Side-chain changes in a nanobody directed at a Desulfobacterales cytoplasmic protein

The target, a cytoplasmic protein from Desulfobacterales, possibly one domain of it: MTANNDQDDIVIIPHNKLKPETLQALIEDFVGREGSDYGKVKFSFEEKMQQVRRKLRSGRAMITFDQKSQTCNIVSENDPRVKAALNPGK

The starting nanobody, numbered sequentially along the chain: QVQLAESGGGLVQPGGSLRLSCSASGGNFQLLTMGWYRQAPGKQRELVASIISLIGDITNYADSVKGRFTISRDNVEKRVYLEMNNLKPEDTAVYYCNAKRRGVDYWGQGTQVTVSS

A model of the two together, with the target as the first chain:
Amino acid sequence: MTANNDQDDIVIIPHNKLKPETLQALIEDFVGREGSDYGKVKFSFEEKMQQVRRKLRSGRAMITFDQKSQTCNIVSENDPRVKAALNPGK
Amino acid sequence: QVQLAESGGGLVQPGGSLRLSCSASGGNFQLLTMGWYRQAPGKQRELVASIISLIGDITNYADSVKGRFTISRDNVEKRVYLEMNNLKPEDTAVYYCNAKRRGVDYWGQGTQVTVSS
């Protein structure tokens, strides 16, 4: 038995399998939650949207569904749960 | 900001069937994880079934209801359903519609399901 039961509760959702309007709505919801711009640089809502899209295309961010909490999120590739899901047994 | 309304509860004999319905208003329905929870007197509220429809339907069921209950959703009408078949007395509970958005739970008022011989 592994000590990594929480990792089995995460489903990574391929962003390229979402309908374009669903992906847009998900990113809009995420950007609306992020709050203020990073540092001194102010980004428009559309610029923040494109930053998220680029991260998803490059694999630096992932869409996840947490089966335990029943929530959808966009997280970094460096999120420990994402790393564990991509590399089981590590 | 998400409002939920349940219907379809009632009294039914063991082995019978019921279909619960929940309508949702507010928010982006396609982004909601919809679910049904139930609570019997003196017990904690427990998940019965959940559904999210991002890349097709991803469903989850409590072990006690697998094979008997089916969750589904209608994204056009913004409704979620629970088909309950082969009902047993232990299914007696108040059933609550649930929506999850941004880590926040929204709940309906509940509908009573009573399965008695």

All structures and outcomes here are computed predictions, and none has been checked by experiment.

1. L31R/I55T/R102L alters all three binding loops of the starting design, which is the first reference and has no reliable pose from which to read contacts. The modelled interaction gets weaker. The mutant is no easier to place, and the loss cannot be assigned to any one change.

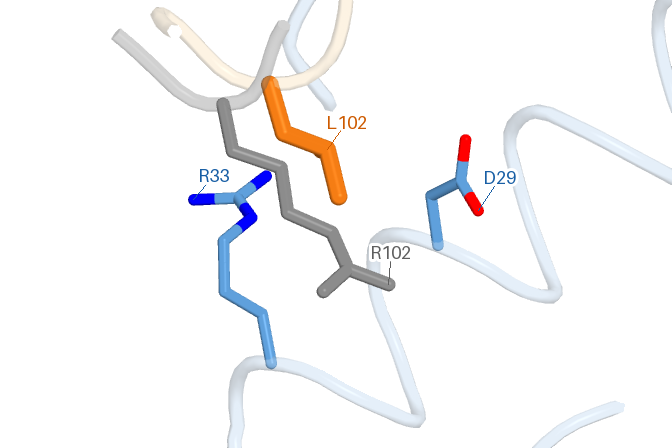
R102L beside target Asp29 and Arg33, with the old side chain gray, the new one orange and target residues blue. Each close-up shows one of several predicted models, with close polar atoms joined by dashes; some don't hold up in repeat predictions, and the text doesn't count them.

2. L31F/I52M puts an aromatic ring in CDR1 and a flexible side chain in CDR2, at positions with no known partners. Predicted binding weakens. Both positions stay hydrophobic, so shape may matter, but the pose is too uncertain to tell.

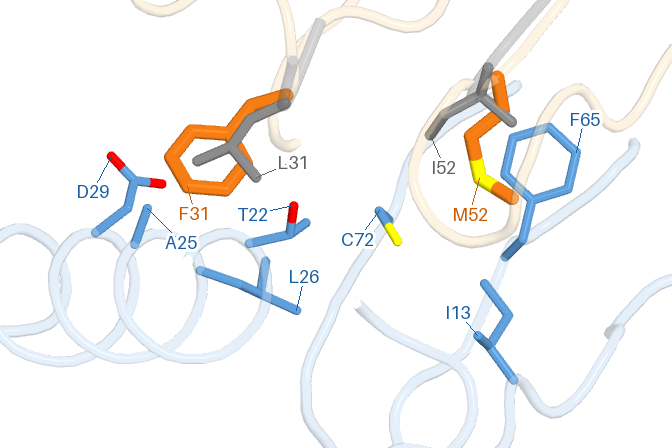
L31F/I52M with target residues including Ala25, Leu26, Phe65 and Cys72.

3. L31R alone replaces the CDR1 leucine, its contacts still unknown, with a charged residue. The result is a weaker modelled interaction, again without a dependable pose. Position 31 may face a nonpolar surface, where a charge would be costly to bury.

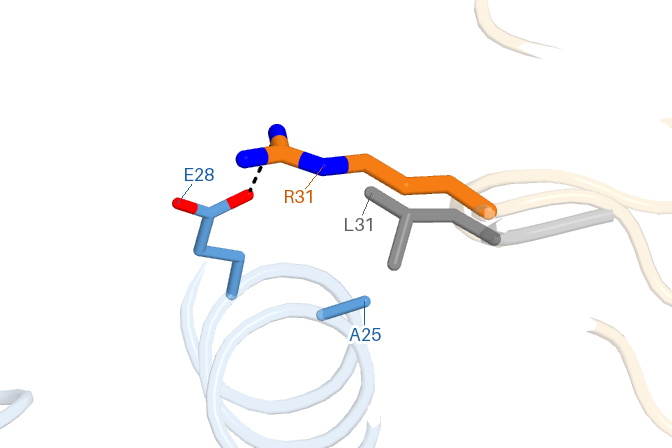
L31R near target Ala25 and Glu28, with the old binder laid onto the new pose.

4. L31Y/K100H introduces rings in CDR1 and CDR3, replacing residues that have no defined partners. The computed interaction gets weaker. With no trustworthy placement, the effects of enlarging residue 31 and removing the lysine cannot be separated.

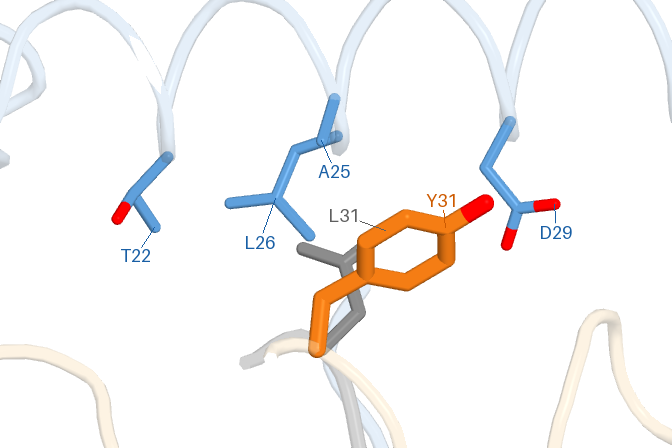
L31Y with target Thr22, Ala25, Leu26 and Asp29.

5. I52L/R102L replaces a CDR2 isoleucine and a CDR3 arginine, neither with established contacts. The modelled interaction gets stronger, and this mutant becomes the reference. A credible pose emerges, with binder Leu52 against target Phe65 and Cys72. Binder Leu102 meets target Asp29, Phe30, Arg33 and Cys72, and forms a backbone hydrogen bond to Arg33. Leucine plausibly suits these partly nonpolar surfaces and avoids a positive charge beside Arg33, though neither change is isolated.

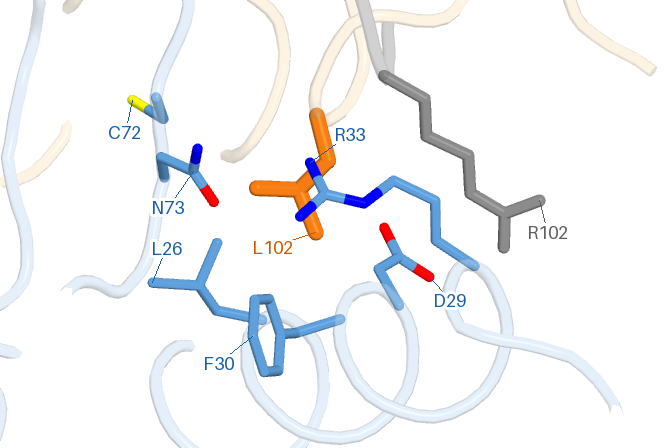
R102L with target residues including Asp29, Phe30, Arg33 and Cys72.

6. N28P/L31F changes two CDR1 residues facing a target helix: Asn28 grazes target Ala25, while Leu31 rests on Ala25 and Leu26. The predicted interaction gets much weaker, and the pose becomes unreliable. Proline restricts the backbone and phenylalanine needs more room, so the loop may no longer sit well on the helix.

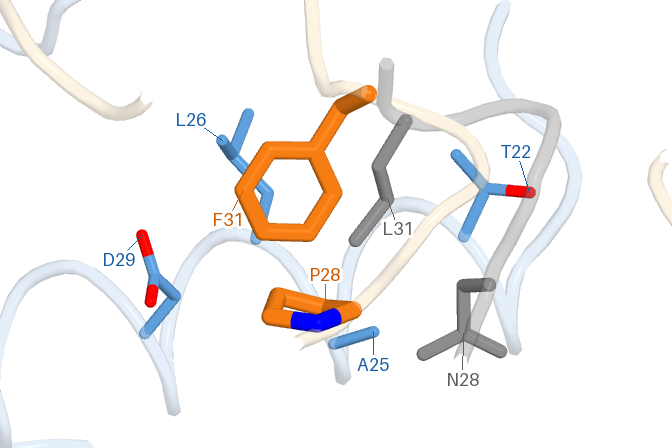
N28P/L31F with target Thr22, Ala25, Leu26 and Asp29.

7. L31F/R101Y/L102R replaces Leu31 on the helix, Arg101 in its salt bridge with target Asp29, and Leu102 beside target Phe30 and Arg33. A far weaker modelled interaction follows, with no clear pose. Tyrosine cannot supply the lost ion pair, which is one likely cost among these changes.

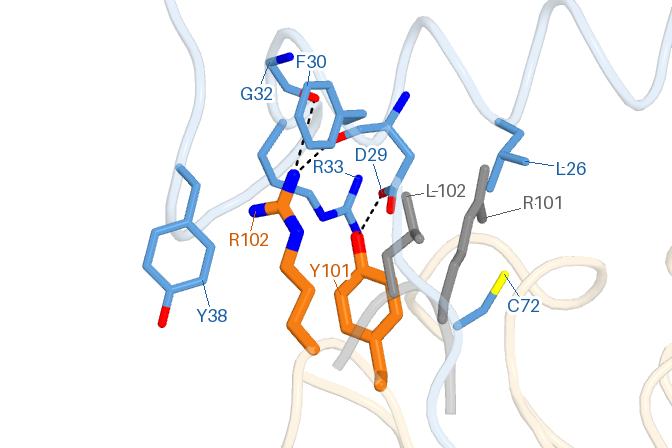
R101Y/L102R with target residues including Asp29, Phe30 and Arg33.

8. L31F alone enlarges the binder side chain lying on target Ala25 and Leu26. The modelled interaction weakens and the placement becomes uncertain. In this reference, leucine seems to fit better than a rigid ring. The drop is smaller than in mutants 6 and 7, suggesting that their other changes add to the penalty.

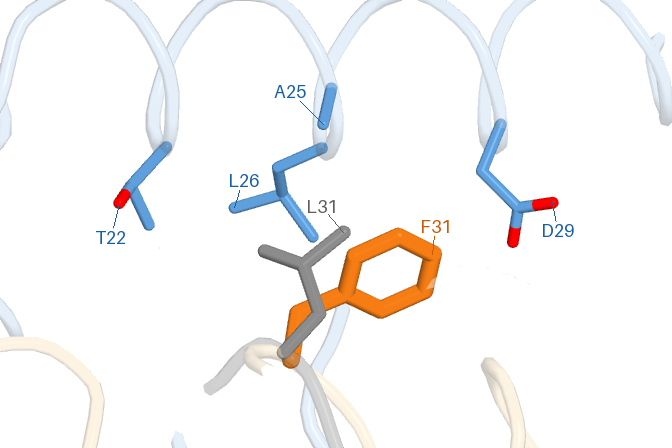
L31F with target Thr22, Ala25, Leu26 and Asp29.

9. L54K puts a charge in CDR2, where Leu54 lies against Leu18 of a target loop. Predicted binding gets much weaker, and no convincing pose remains. Lysine probably gives up a hydrophobic contact while bringing its charged tip to a site that cannot compensate for the loss of water.

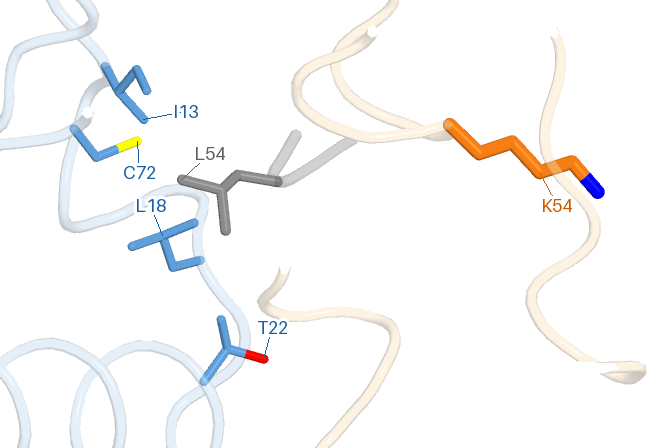
L54K laid onto the earlier design's pose, with target Ile13, Leu18, Thr22 and Cys72.

10. Q30F/L52I/L102R replaces Gln30, which only brushes target Thr22, and reverts the leucines that contact target Phe65, Cys72 and the Asp29 region. The modelled interaction is essentially unchanged, and the reference stays. The pose shifts: binder Phe30 lies on target Glu21, Ile52 keeps Phe65, and Arg102 pairs with Asp29 and hydrogen-bonds to Asn73, despite the like charge of nearby Arg33. CDR2 gains backbone hydrogen bonds to target Lys19 and Thr22, while binder Leu47 and Ser50 lose Gln70. Since this mutant is the starting design with only Q30F, a large hydrophobic residue at 30 appears helpful.

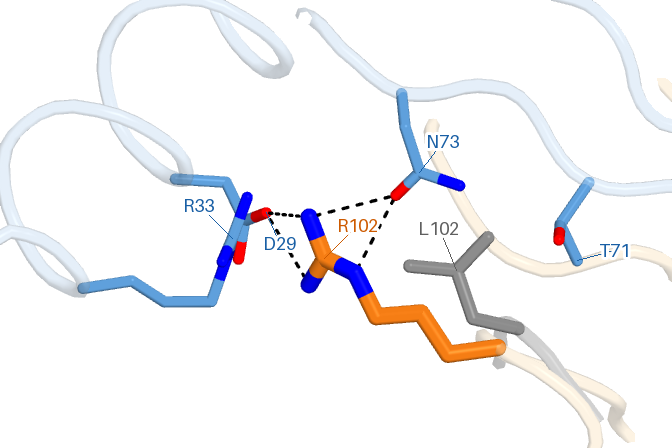
L102R with target Asp29, Arg33, Thr71 and Asn73, the old binder laid onto the new pose.

11. N28M/K100S/R101D alters Asn28 near target Ala25, Lys100 on target Gln70, and Arg101, the partner of target Asp29. The computed interaction gets far weaker and loses its defined pose. Turning a salt bridge into two facing acids is a likely cause, although shortening Lys100 may also contribute.

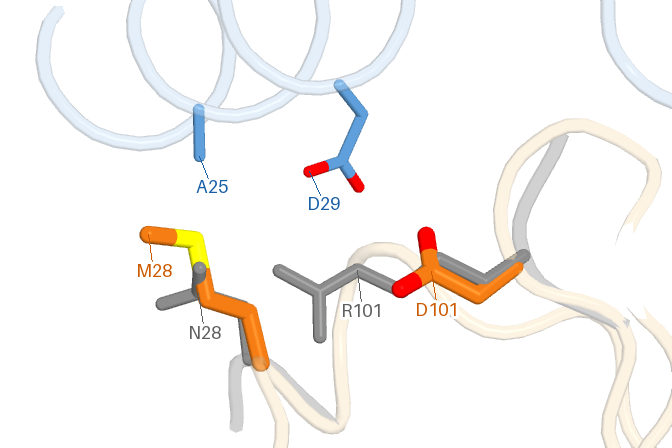
N28M/R101D laid onto the earlier design's pose, with target Ala25 and Asp29.

12. T33S/I58R/K100N changes binder residues that cover the target's strands: Thr33 touches Phe65 and Gln70, Ile58 touches Phe65, and Lys100 touches Gln70. Binding is predicted to be much weaker, with no reliable placement. Two side chains shrink and a hydrophobic one becomes charged, so together they probably cover this surface poorly.

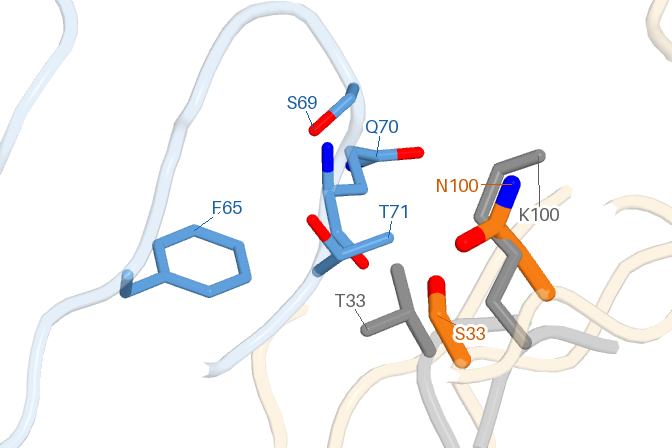
T33S/K100N with target Phe65, Ser69, Gln70 and Thr71.

13. N28L/Q30L/G103H replaces binder residues that only skim target Ala25, Thr22 and Thr71, respectively. The modelled interaction gets weaker, leaving the pose in doubt. Histidine may crowd the strand or remove flexibility that glycine gives CDR3, but the two leucines are not separately assessed.

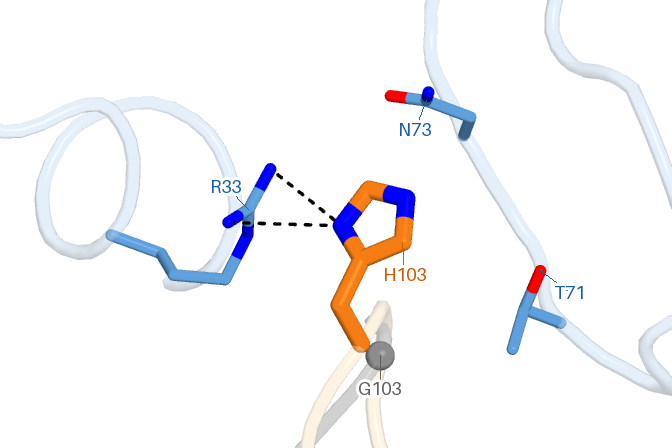
G103H with target Arg33, Thr71 and Asn73.

14. L102I moves the branch point of the CDR3 residue that contacts target Asp29, Phe30, Arg33 and Cys72. The modelled interaction strengthens, making this the new reference. Binder Ile102 keeps Arg33 and turns to strand residues Thr71 and Asn73, without the backbone hydrogen bond, while binder Leu47 and Ser50 lose packing against Gln70. The contacts do not readily explain the gain; a β-branched residue may suit the loop's shape.

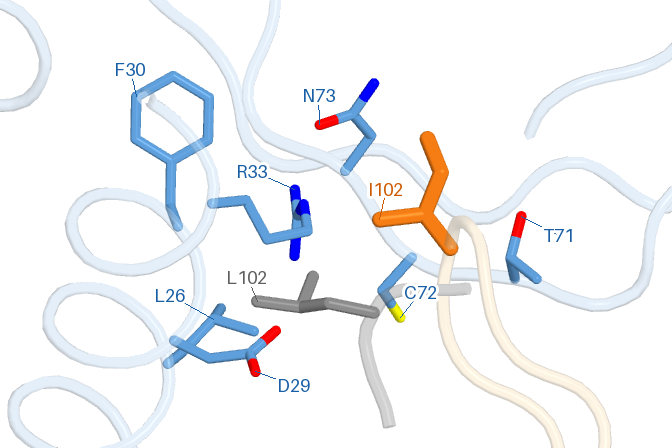
L102I with target residues including Arg33, Thr71, Cys72 and Asn73.

15. S50D/I55L alters two CDR2 residues: Ser50 hydrogen-bonds to target Gln70, and Ile55 nestles against target Ile13, Pro14, Lys17 and Leu18. The predicted interaction becomes much weaker, and the binder can no longer be placed with confidence. Aspartate may bury a charge where a small hydroxyl fits, or leucine may match the hydrophobic patch less well.

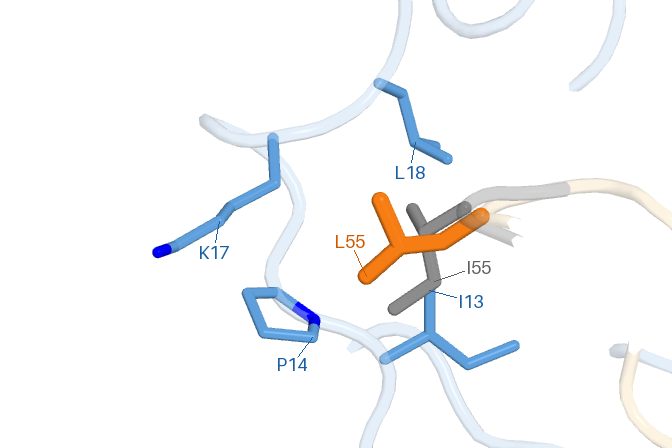
I55L with target Ile13, Pro14, Lys17 and Leu18.

16. K100Q shortens and neutralizes the CDR3 side chain lying along target Gln70. This weakens the modelled interaction. Binder Gln100 only grazes target Ser69 and Thr71. Elsewhere, binder Leu31, Leu52 and Leu54 gain contacts, but Thr33 leaves target Phe65, Ile55 leaves Leu18, and Arg101 loses its packing on Asp29. Lysine's long aliphatic stem probably covers Gln70 better, consistent with the weaker mutants carrying serine or asparagine here.

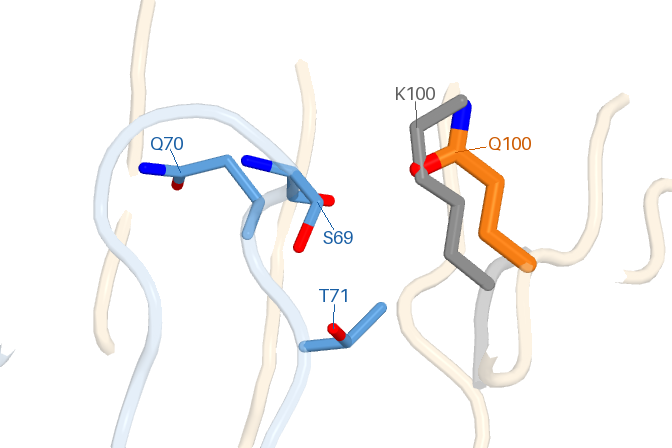
K100Q with target Ser69, Gln70 and Thr71.

17. N28P/Q30L/L31F remodels CDR1, where Asn28 skims target Ala25, Gln30 skims Thr22 and Ala25, and Leu31 rests on Ala25 and Leu26. The modelled interaction gets stronger, and the mutant becomes the reference. Binder Leu30 lies on target Glu21 and Thr22, Phe31 spans Ala25, Leu26 and Asp29, and Pro28 just reaches Asp29. Binder Thr33 and Ile58 lose target Phe65, and Ile55 loses Leu18. Broader coverage of the helix may outweigh these losses. The contrast with mutant 6 suggests that Leu30, Ile102 or both let the proline and ring fit.

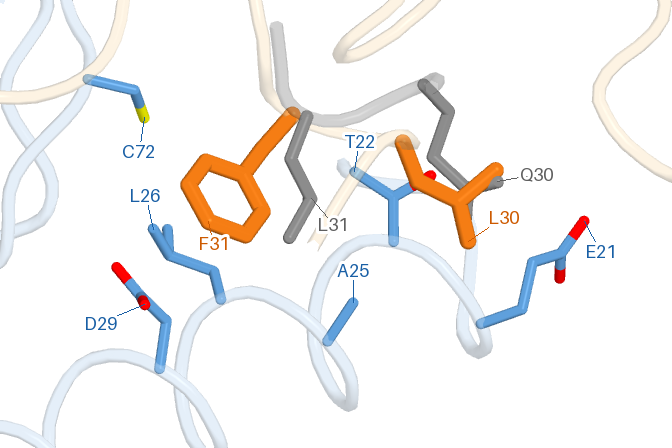
Q30L/L31F with target residues including Glu21, Thr22, Ala25, Leu26 and Asp29.

Mutant 17 is the best design overall, carrying N28P/Q30L/L31F/I52L/R102I relative to the start. Its modelled interaction is far stronger than the starting design's, and its interface is predicted with moderate confidence.

The final sequence: QVQLAESGGGLVQPGGSLRLSCSASGGPFLFLTMGWYRQAPGKQRELVASILSLIGDITNYADSVKGRFTISRDNVEKRVYLEMNNLKPEDTAVYYCNAKRIGVDYWGQGTQVTVSS

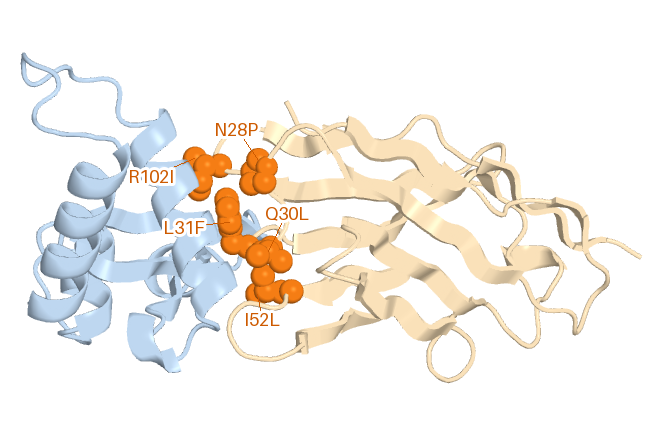
The final complex, with the target pale blue, the binder pale orange and side chains that differ from the start as orange spheres.

On the target's helix, from Glu21 to Asp29, the predictions favor hydrophobic side chains at binder positions 30 and 31, together with Arg101 to pair with Asp29. Phenylalanine at 31 is favored only in combination with Pro28, Leu30 and Ile102; in the earlier designs, leucine does better.

In CDR2 they favor aliphatic residues: Leu52 on target Phe65, Leu54 on Cys72, and Ile55 on Ile13 and Lys17. Along the target's strand, binder Thr33 hydrogen-bonds to the backbone of Gln70, the long side chain of Lys100 lies against that same residue, and position 102, beside Asn73, does better as isoleucine than as leucine.

The predictions argue against a positive charge at binder position 31 or 54 and against shortening Lys100. Less directly, because the evidence comes from combined changes, they discourage replacing Arg101, placing a charge at 50 or 58, and adding bulk at Gly103.